The starting design is a nanobody (VHH) that sits across strands and neighbouring loops of its target, 5-hydroxyisourate hydrolase.

Target sequence: MGLSTHVLDTMHGGPAAGMEVALFTTEGDAATLVRRFTLNADGRSDGPLYDNSTLKTGTYRLVFDVAGYFKARGVALPEPNFLNKVSLDFGVAHADQHYHVPLLVSPWSYSTYRGS

Starting nanobody: EVQLLESGGGLVQPGGSLRLSCAASGFTFEDYLMSWVRQAPGKGPEWVSGILGDGGKTYYADSVQGRFTISRDNSKNTLYLQMNSLRAEDTAVYYCARESPDGSGGSGLWALFGSRGQGTLVTVSS

Predicted structure:
């Protein structure tokens, strides 16, 4: 199975098209960049971040450029922003399963859950 | 086959209330985050509210926060939206939507919520 994400902009009720995201593998406090990508018009990557043959058991981090996204949408944010980048650290215990890691986000709050 | 059937829409005056229902079948209802998505005439869809499968967390768009309440009854496979303090800008077709885990069912917002019913019309007018 693979790894995927999507971002819902809860302020505007739509996909967070154009948000910059970085994916890392992690070990303790150390992080290794795997890739950077920009969310498409659907608020998703242009394919799975990993497919069934490449996802491995381990720990990962997704970093979402939330402030950059809302500024690009023309939202007036304080300086410094309350949320800047949002980091989600998560574990893959079963590499043969699909992991969907969504983000629901506004300038002031966020939530995640393991997607269905 | 996944089926979602919305009901409870109608004509209501500003400041009024309506309660929408959505009957779900064809899937294990309690396993899915469910949402309400609305689409005003001539406009794109807007996600308005969501609720986790077990009902433990609810989410609201800024446009409806404090006025709408999402809930579910997993024993009846039914999703609800209580809409209070309705405004003219709430006029829309309201869809019950299930999260689309693979994103293959549509574009834009509908890529996130590919399974949906036919909708129920809410008109807020004096």
């Amino acid at each position: 199975m693979g790894l995927s994400t999507h971002v819902l902009d809860t302020m505007h009720g739509g996909p967070a098209a154009g948000m910059e995201v970085a994916l890392f593998t992690t070990e303790g406090d150390a992080a290794t960049l795997v890739r950077r990508f920009t969310l498409n018009a659907d608020g998703r990557s242009d394919g799975p971040l990993y497919d069934n043959s490449t996802l491995k058991t381990g720990t990962y981090r997704l970093v979402f450029d939330v402030a950059g996204y809302f500024k690009a949408r023309g939202v007036a944010l304080p300086e410094p922003n309350f949320l800047n980048k949002v980091s989600l650290d998560f574990g893959v215990a079963h590499a043969d399963q699909h992991y969907h890691v969504p983000l629901l986000v506004s300038p002031w709050s966020y939530s995640t859950y393991r997607g269905s | 086959e996944v089926q979602l059937l919305e009901s409870g829409g109608g004509l209501v005056q500003p400041g009024g209330s309506l309660r929408l229902s959505c009957a779900a079948s064809g899937f294990t209802f309690e396993d899915y985050l469910m949402s309400w998505v609305r689409q005003a005439p001539g406009k794109g869809p807007e996600w308005v509210s969501g609720i986790l499968g077990d009902g433990g967390k609810t989410y609201y768009a800024d446009s409806v926060q404090g006025r709408f309440t999402i809930s579910r009854d997993n024993s009846k496979n039914t999703l609800y939206l209580q809409m209070n303090s309705l405004r003219a800008e709430d006029t829309a077709v309201y869809y019950c939507a299930r999260e689309s885990p693979d994103g293959s069912g549509g574009s834009g917002l509908w890529a996130l919520f590919g399974s949906r019913g036919q909708g129920t019309l809410v008109t807020v007018s004096s």

Numbering runs sequentially along each chain, not by an antibody scheme. Binder Leu33, Leu52 and Glu99 gather around target Tyr113, while framework Trp47 and CDR3 Leu112 meet target Leu8. Other CDR3 residues reach target Pro15, Asp42, Arg44 and the terminal Ser116. All structures and effects on binding described here come from computation rather than experiment. Each mutant is made from, and compared with, the incumbent, the best design so far.

## Mutant 1

Consider histidine in place of Glu99, in CDR3. It is predicted to hurt binding severely. The glutamate lies against target Tyr113 and hydrogen-bonds to it, an arrangement that a rigid imidazole may be unable to reproduce. The mutant cannot be placed reliably on the target.

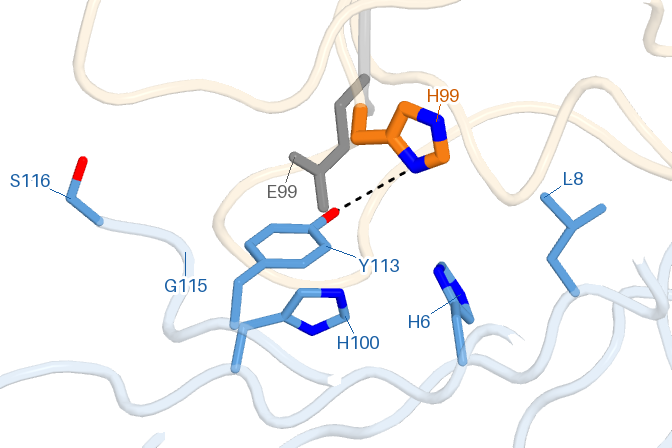
Histidine (orange) in place of Glu99 (gray), with target residues in blue, including His6, Tyr113 and Ser116. Throughout, dashed lines are the polar contacts of just the one model drawn; some don't hold up in repeat predictions, and the text doesn't count them.

## Mutant 2

The binder is modified with arginine in place of Gly108, in CDR3, and its predicted affinity holds about steady. Both residues form a backbone hydrogen bond with target Asp42, and the added positive charge finds no salt bridge. Glycine stays.

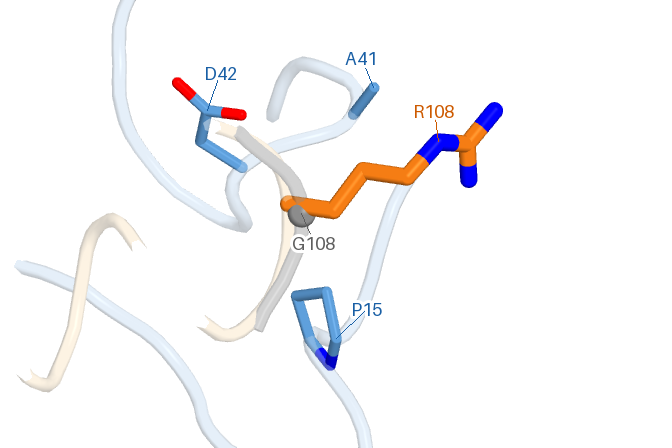
Arginine in place of Gly108, with target Pro15, Ala41 and Asp42.

## Mutant 3

With leucine in place of Asp31 in CDR1 and phenylalanine in place of Leu109 in CDR3, modelled affinity moves sharply downward. In the incumbent, Asp31 only grazes target Ser116, and Leu109 rests on target Pro15. The mutant has no dependable binding geometry, and neither mutation can be blamed individually.

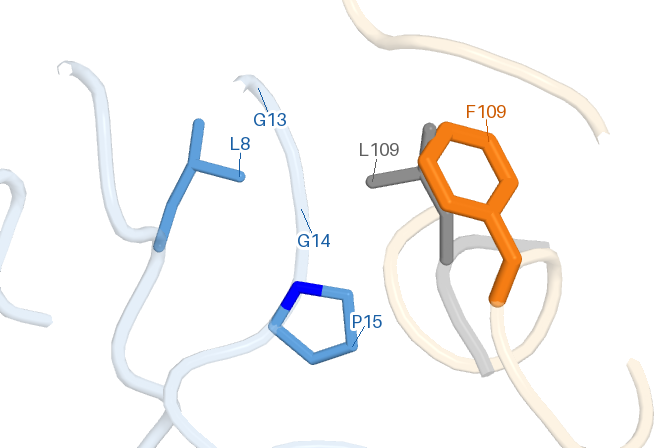
Phenylalanine in place of Leu109, with target Leu8, Gly13, Gly14 and Pro15.

## Mutant 4

Consider aspartate in place of both Glu99 and Leu109. The pair is predicted to hurt binding greatly. One mutation shortens the side chain that reaches target Tyr113, and the other puts a charge where leucine meets nonpolar target Pro15. The resulting complex is too uncertain to assign contacts.

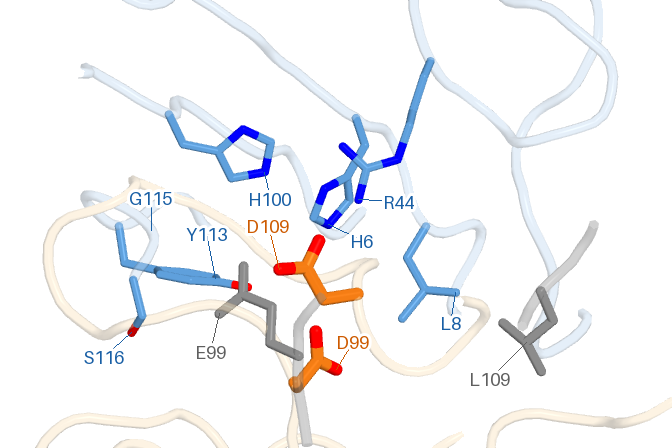
Aspartate in place of Glu99 and Leu109, overlaid on the earlier pose, with target His6, Arg44 and Tyr113.

## Mutant 5

The binder receives only aspartate in place of Glu99, and its computed affinity falls steeply, with no trustworthy pose. The charge is conserved, so reach probably matters: a side chain one methylene shorter may miss the hydrogen bond to target Tyr113.

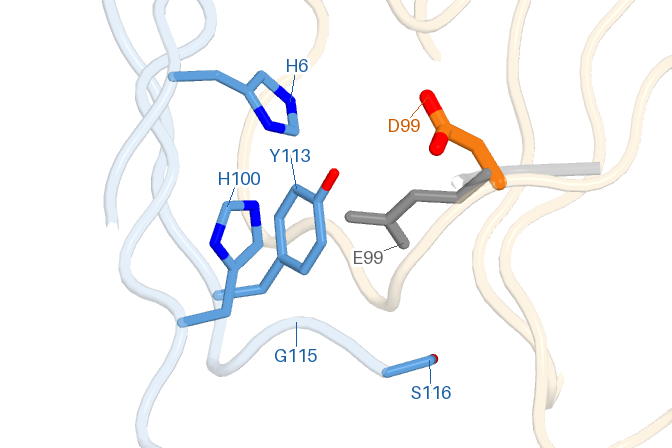
Aspartate in place of Glu99, overlaid on the earlier pose, with target His6, Tyr113 and Ser116.

## Mutant 6

With phenylalanine in place of Pro101, in CDR3, predicted affinity moves upward. Proline touches only target Ser116. Phenylalanine keeps that contact, extends to target His98 and His100, and forms backbone hydrogen bonds with target Arg44 and Ser116. Aromatic packing and a freer backbone plausibly outweigh the bonds to Arg44 that binder Ser100 and Ala111 give up. This mutant becomes the incumbent.

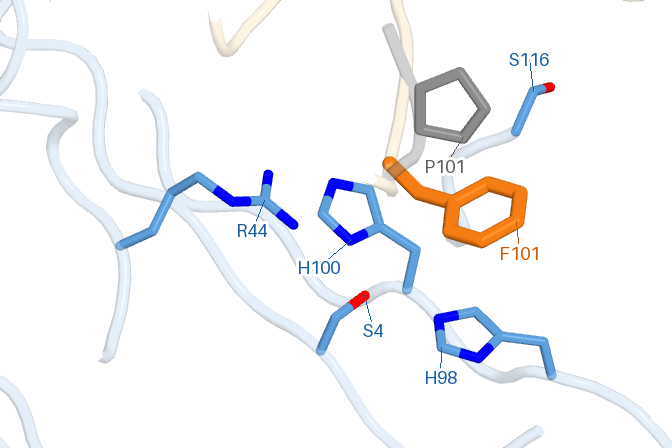
Phenylalanine in place of Pro101, with target Arg44, His98, His100 and Ser116.

## Mutant 7

Take phenylalanine in place of Leu33 in CDR1, together with isoleucine in place of Leu52 in CDR2. The pair is predicted to help binding. Both leucines lean on target Tyr113. Phe33 now spans Tyr113 and target Leu104, while Ile52 only brushes the tyrosine. Wider hydrophobic coverage may explain the gain, although neither mutation is tested alone. Both are carried forward.

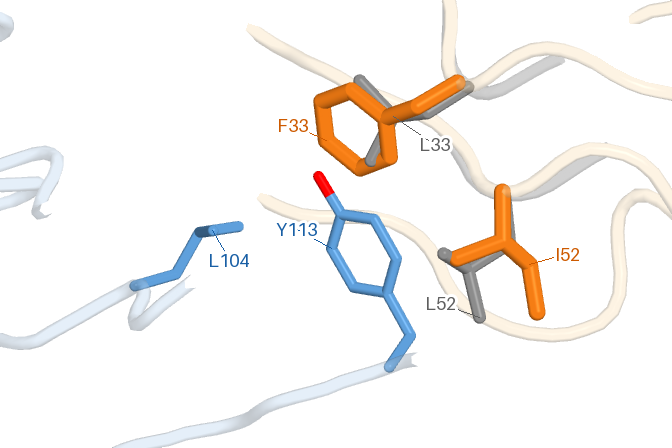
Phenylalanine in place of Leu33 and isoleucine in place of Leu52, with target Leu104 and Tyr113.

## Mutant 8

The binder is altered with glutamate in place of Phe101, and its predicted affinity falls. Glutamate still contacts target Arg44, His98, His100 and Ser116, and it hydrogen-bonds to target Ser4 and Ser116. However, binder Glu99 loses its bond to the Ser116 backbone. The new polar contacts apparently do not repay that loss and the removal of the ring, so Phe101 stays.

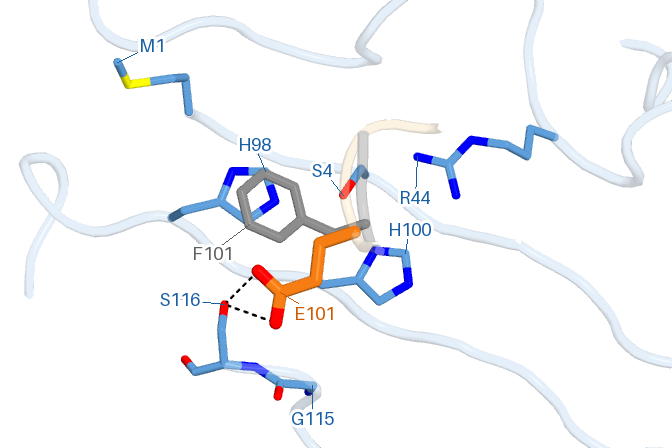
Glutamate in place of Phe101, with target Ser4, Arg44, His98, His100 and Ser116.

## Mutant 9

With valine in place of Phe29, in CDR1, modelled affinity moves upward. Neither residue makes lasting contact with the target, so direct contacts do not explain the gain. Elsewhere, binder Phe33 picks up target Leu8, and binder Asp62 loses a backbone hydrogen bond to target Thr10, suggesting a small shift in seating. Val29 joins the incumbent.

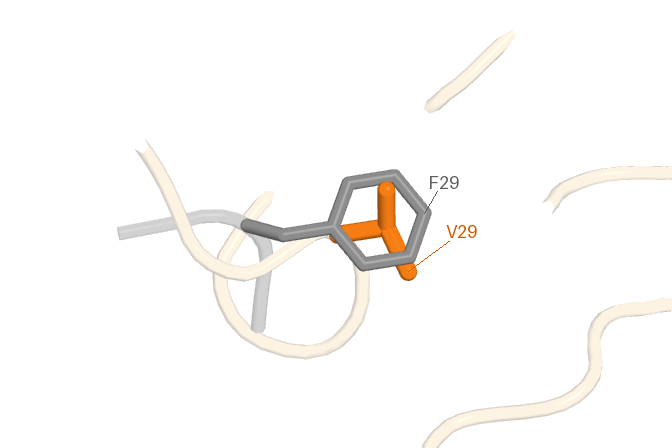
Valine in place of Phe29, with no target residue near enough to be drawn.

## Mutant 10

Consider serine in place of Phe33. It is expected to hurt binding. The ring bridges target Leu8, Leu104 and Tyr113, whereas the small, polar serine reaches only Tyr113. Binder Asp31 also loses a backbone hydrogen bond to target Ser116. Uncovering the two leucines is a likely cost, and Phe33 is retained.

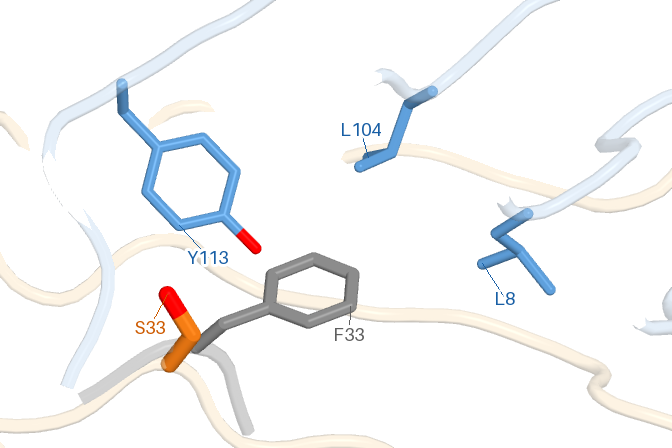
Serine in place of Phe33, with target Leu8, Leu104 and Tyr113.

## Mutant 11

The binder is modified with isoleucine in place of Leu112, and its computed affinity holds roughly steady. The isomer keeps target His6 and Leu8 and adds target Pro15. Binder Glu99 gains a hydrogen bond to His6 and binder Phe113 meets Leu8, but binder Asp31, Tyr32 and Glu99 lose contacts with target Ser116. These changes appear to cancel, and Leu112 stays.

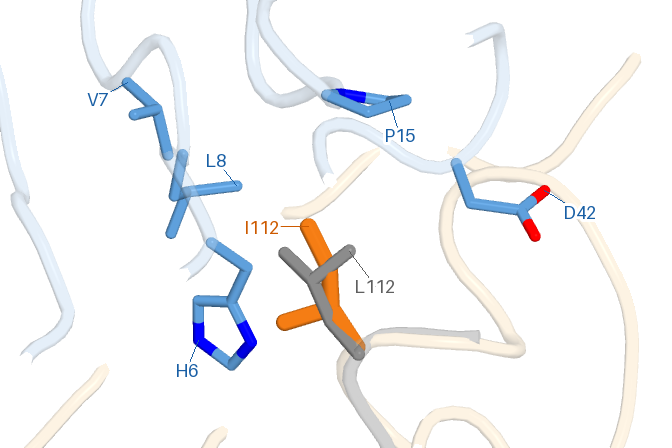
Isoleucine in place of Leu112, with target His6, Leu8 and Pro15.

## Mutant 12

With valine in place of Leu112, predicted affinity moves downward. The shorter side chain keeps target His6 but loses target Leu8, which binder Phe33 also ceases to touch. A new hydrogen bond from binder Glu99 to His6 seems insufficient to replace that hydrophobic packing.

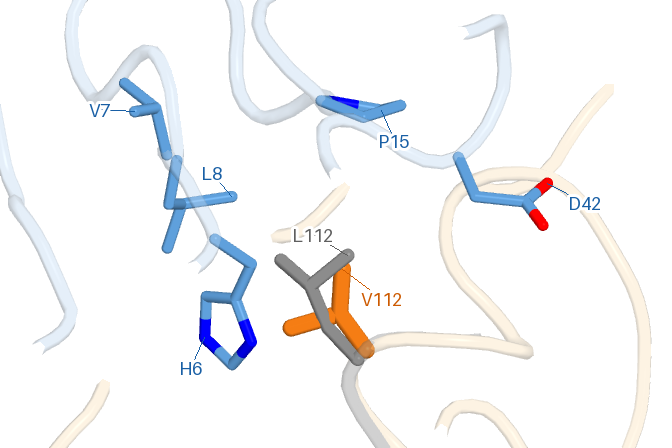
Valine in place of Leu112, with target His6, Leu8 and Pro15.

## Mutant 13

Take serine in place of Glu99. It is predicted to hurt binding severely. In the incumbent, glutamate lies against target His6 and Tyr113 and hydrogen-bonds to Tyr113 and the target's Ser116 backbone. Serine scarcely reaches Tyr113, which again suggests a need for length. A contact gained between binder Leu112 and target Pro15 does not compensate.

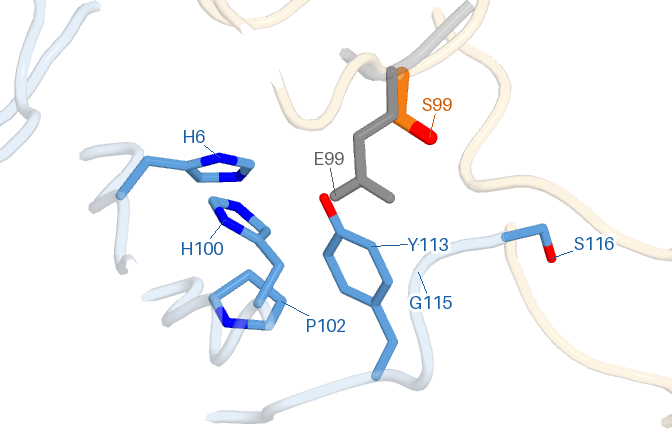
Serine in place of Glu99, with target His6, Tyr113 and Ser116.

## Mutant 14

The binder receives only aspartate in place of Leu109, and its modelled affinity falls. Leucine covers target Gly14 and Pro15, a surface offering little to a carboxylate, and aspartate makes no persistent contact. Some hydrogen bonds form elsewhere, but binder Tyr59 and Gly108 lose theirs to target Ser111 and Asp42, respectively, and binder Phe33 leaves target Leu8.

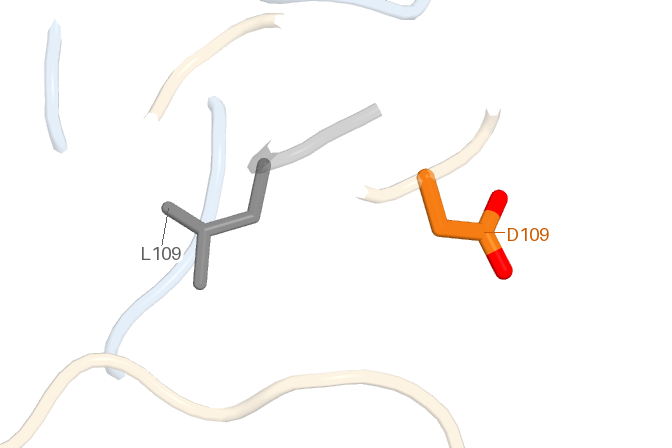
Aspartate in place of Leu109, with the old binder overlaid on the new pose and no target residue close enough to draw.

## Mutant 15

With tyrosine in place of Leu112, predicted affinity moves far downward. Tyrosine meets target His6 and Leu8 as leucine does, so its own contacts do not explain the drop. Its bulk may displace CDR3, since binder Glu99 loses its bond to the target's Ser116 backbone and binder Phe101 trades target His98 for Gly115.

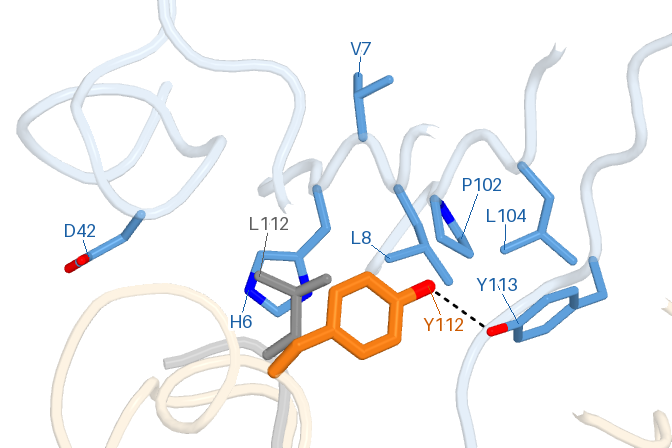
Tyrosine in place of Leu112, with target His6, Leu8, Leu104 and Tyr113.

## Mutant 16

Consider arginine in place of Glu99 with asparagine in place of Asp102, both in CDR3. Together they are predicted to hurt binding greatly. Arginine hydrogen-bonds to target His6 and Tyr113 but lacks glutamate's packing against Tyr113 and its bond to target Ser116. Binder Phe101 again exchanges target His98 for Gly115. Binder residue 102 only skims target Arg44 in either form, making the larger, oppositely charged Arg99 the likelier cause, though it is not isolated.

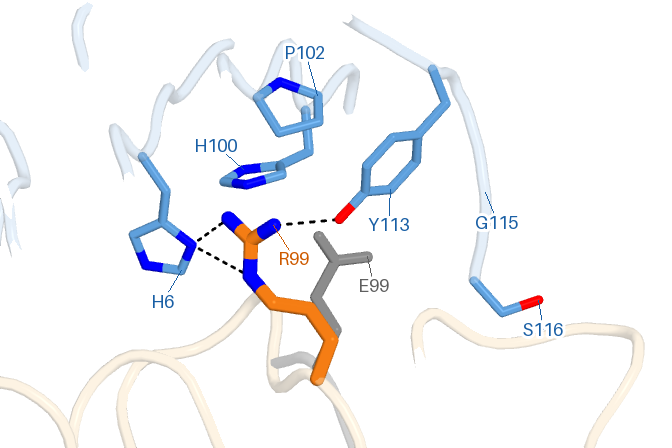
Arginine in place of Glu99, with target His6, Tyr113 and Ser116.

## The best design and the target's preferences

Mutant 9 is the best design, with predicted binding far better than that of the start. It carries valine in place of Phe29, isoleucine in place of Leu52, and phenylalanine in place of both Leu33 and Pro101.

Final sequence: EVQLLESGGGLVQPGGSLRLSCAASGFTVEDYFMSWVRQAPGKGPEWVSGIIGDGGKTYYADSVQGRFTISRDNSKNTLYLQMNSLRAEDTAVYYCARESFDGSGGSGLWALFGSRGQGTLVTVSS

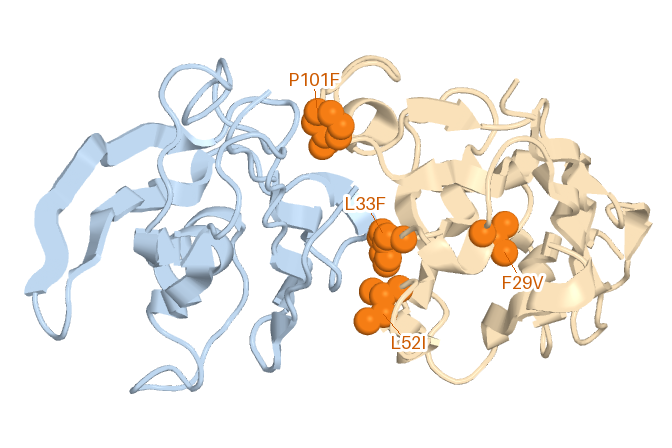
The final complex, with the target pale blue, the binder pale orange and side chains that differ from the start as orange spheres.

The predictions favor a precisely placed polar residue amid hydrophobic packing. Binder position 99 calls for glutamate, which reaches target His6, Tyr113 and Ser116. Phenylalanine suits position 33, over target Leu8, Leu104 and Tyr113, and position 101, beside target His98 and His100. Leucine suits position 109, against target Gly14 and Pro15, and either leucine or isoleucine fits position 112, against target His6 and Leu8. Away from the interface, valine is preferred to phenylalanine at position 29. Binder Trp47, Tyr59 and Asp62 also contact the target, but are untested.

The predictions disfavor every replacement tried for Glu99, even aspartate, as well as serine at binder position 33, acidic residues at 101 or 109, and the smaller valine or bulkier tyrosine at 112.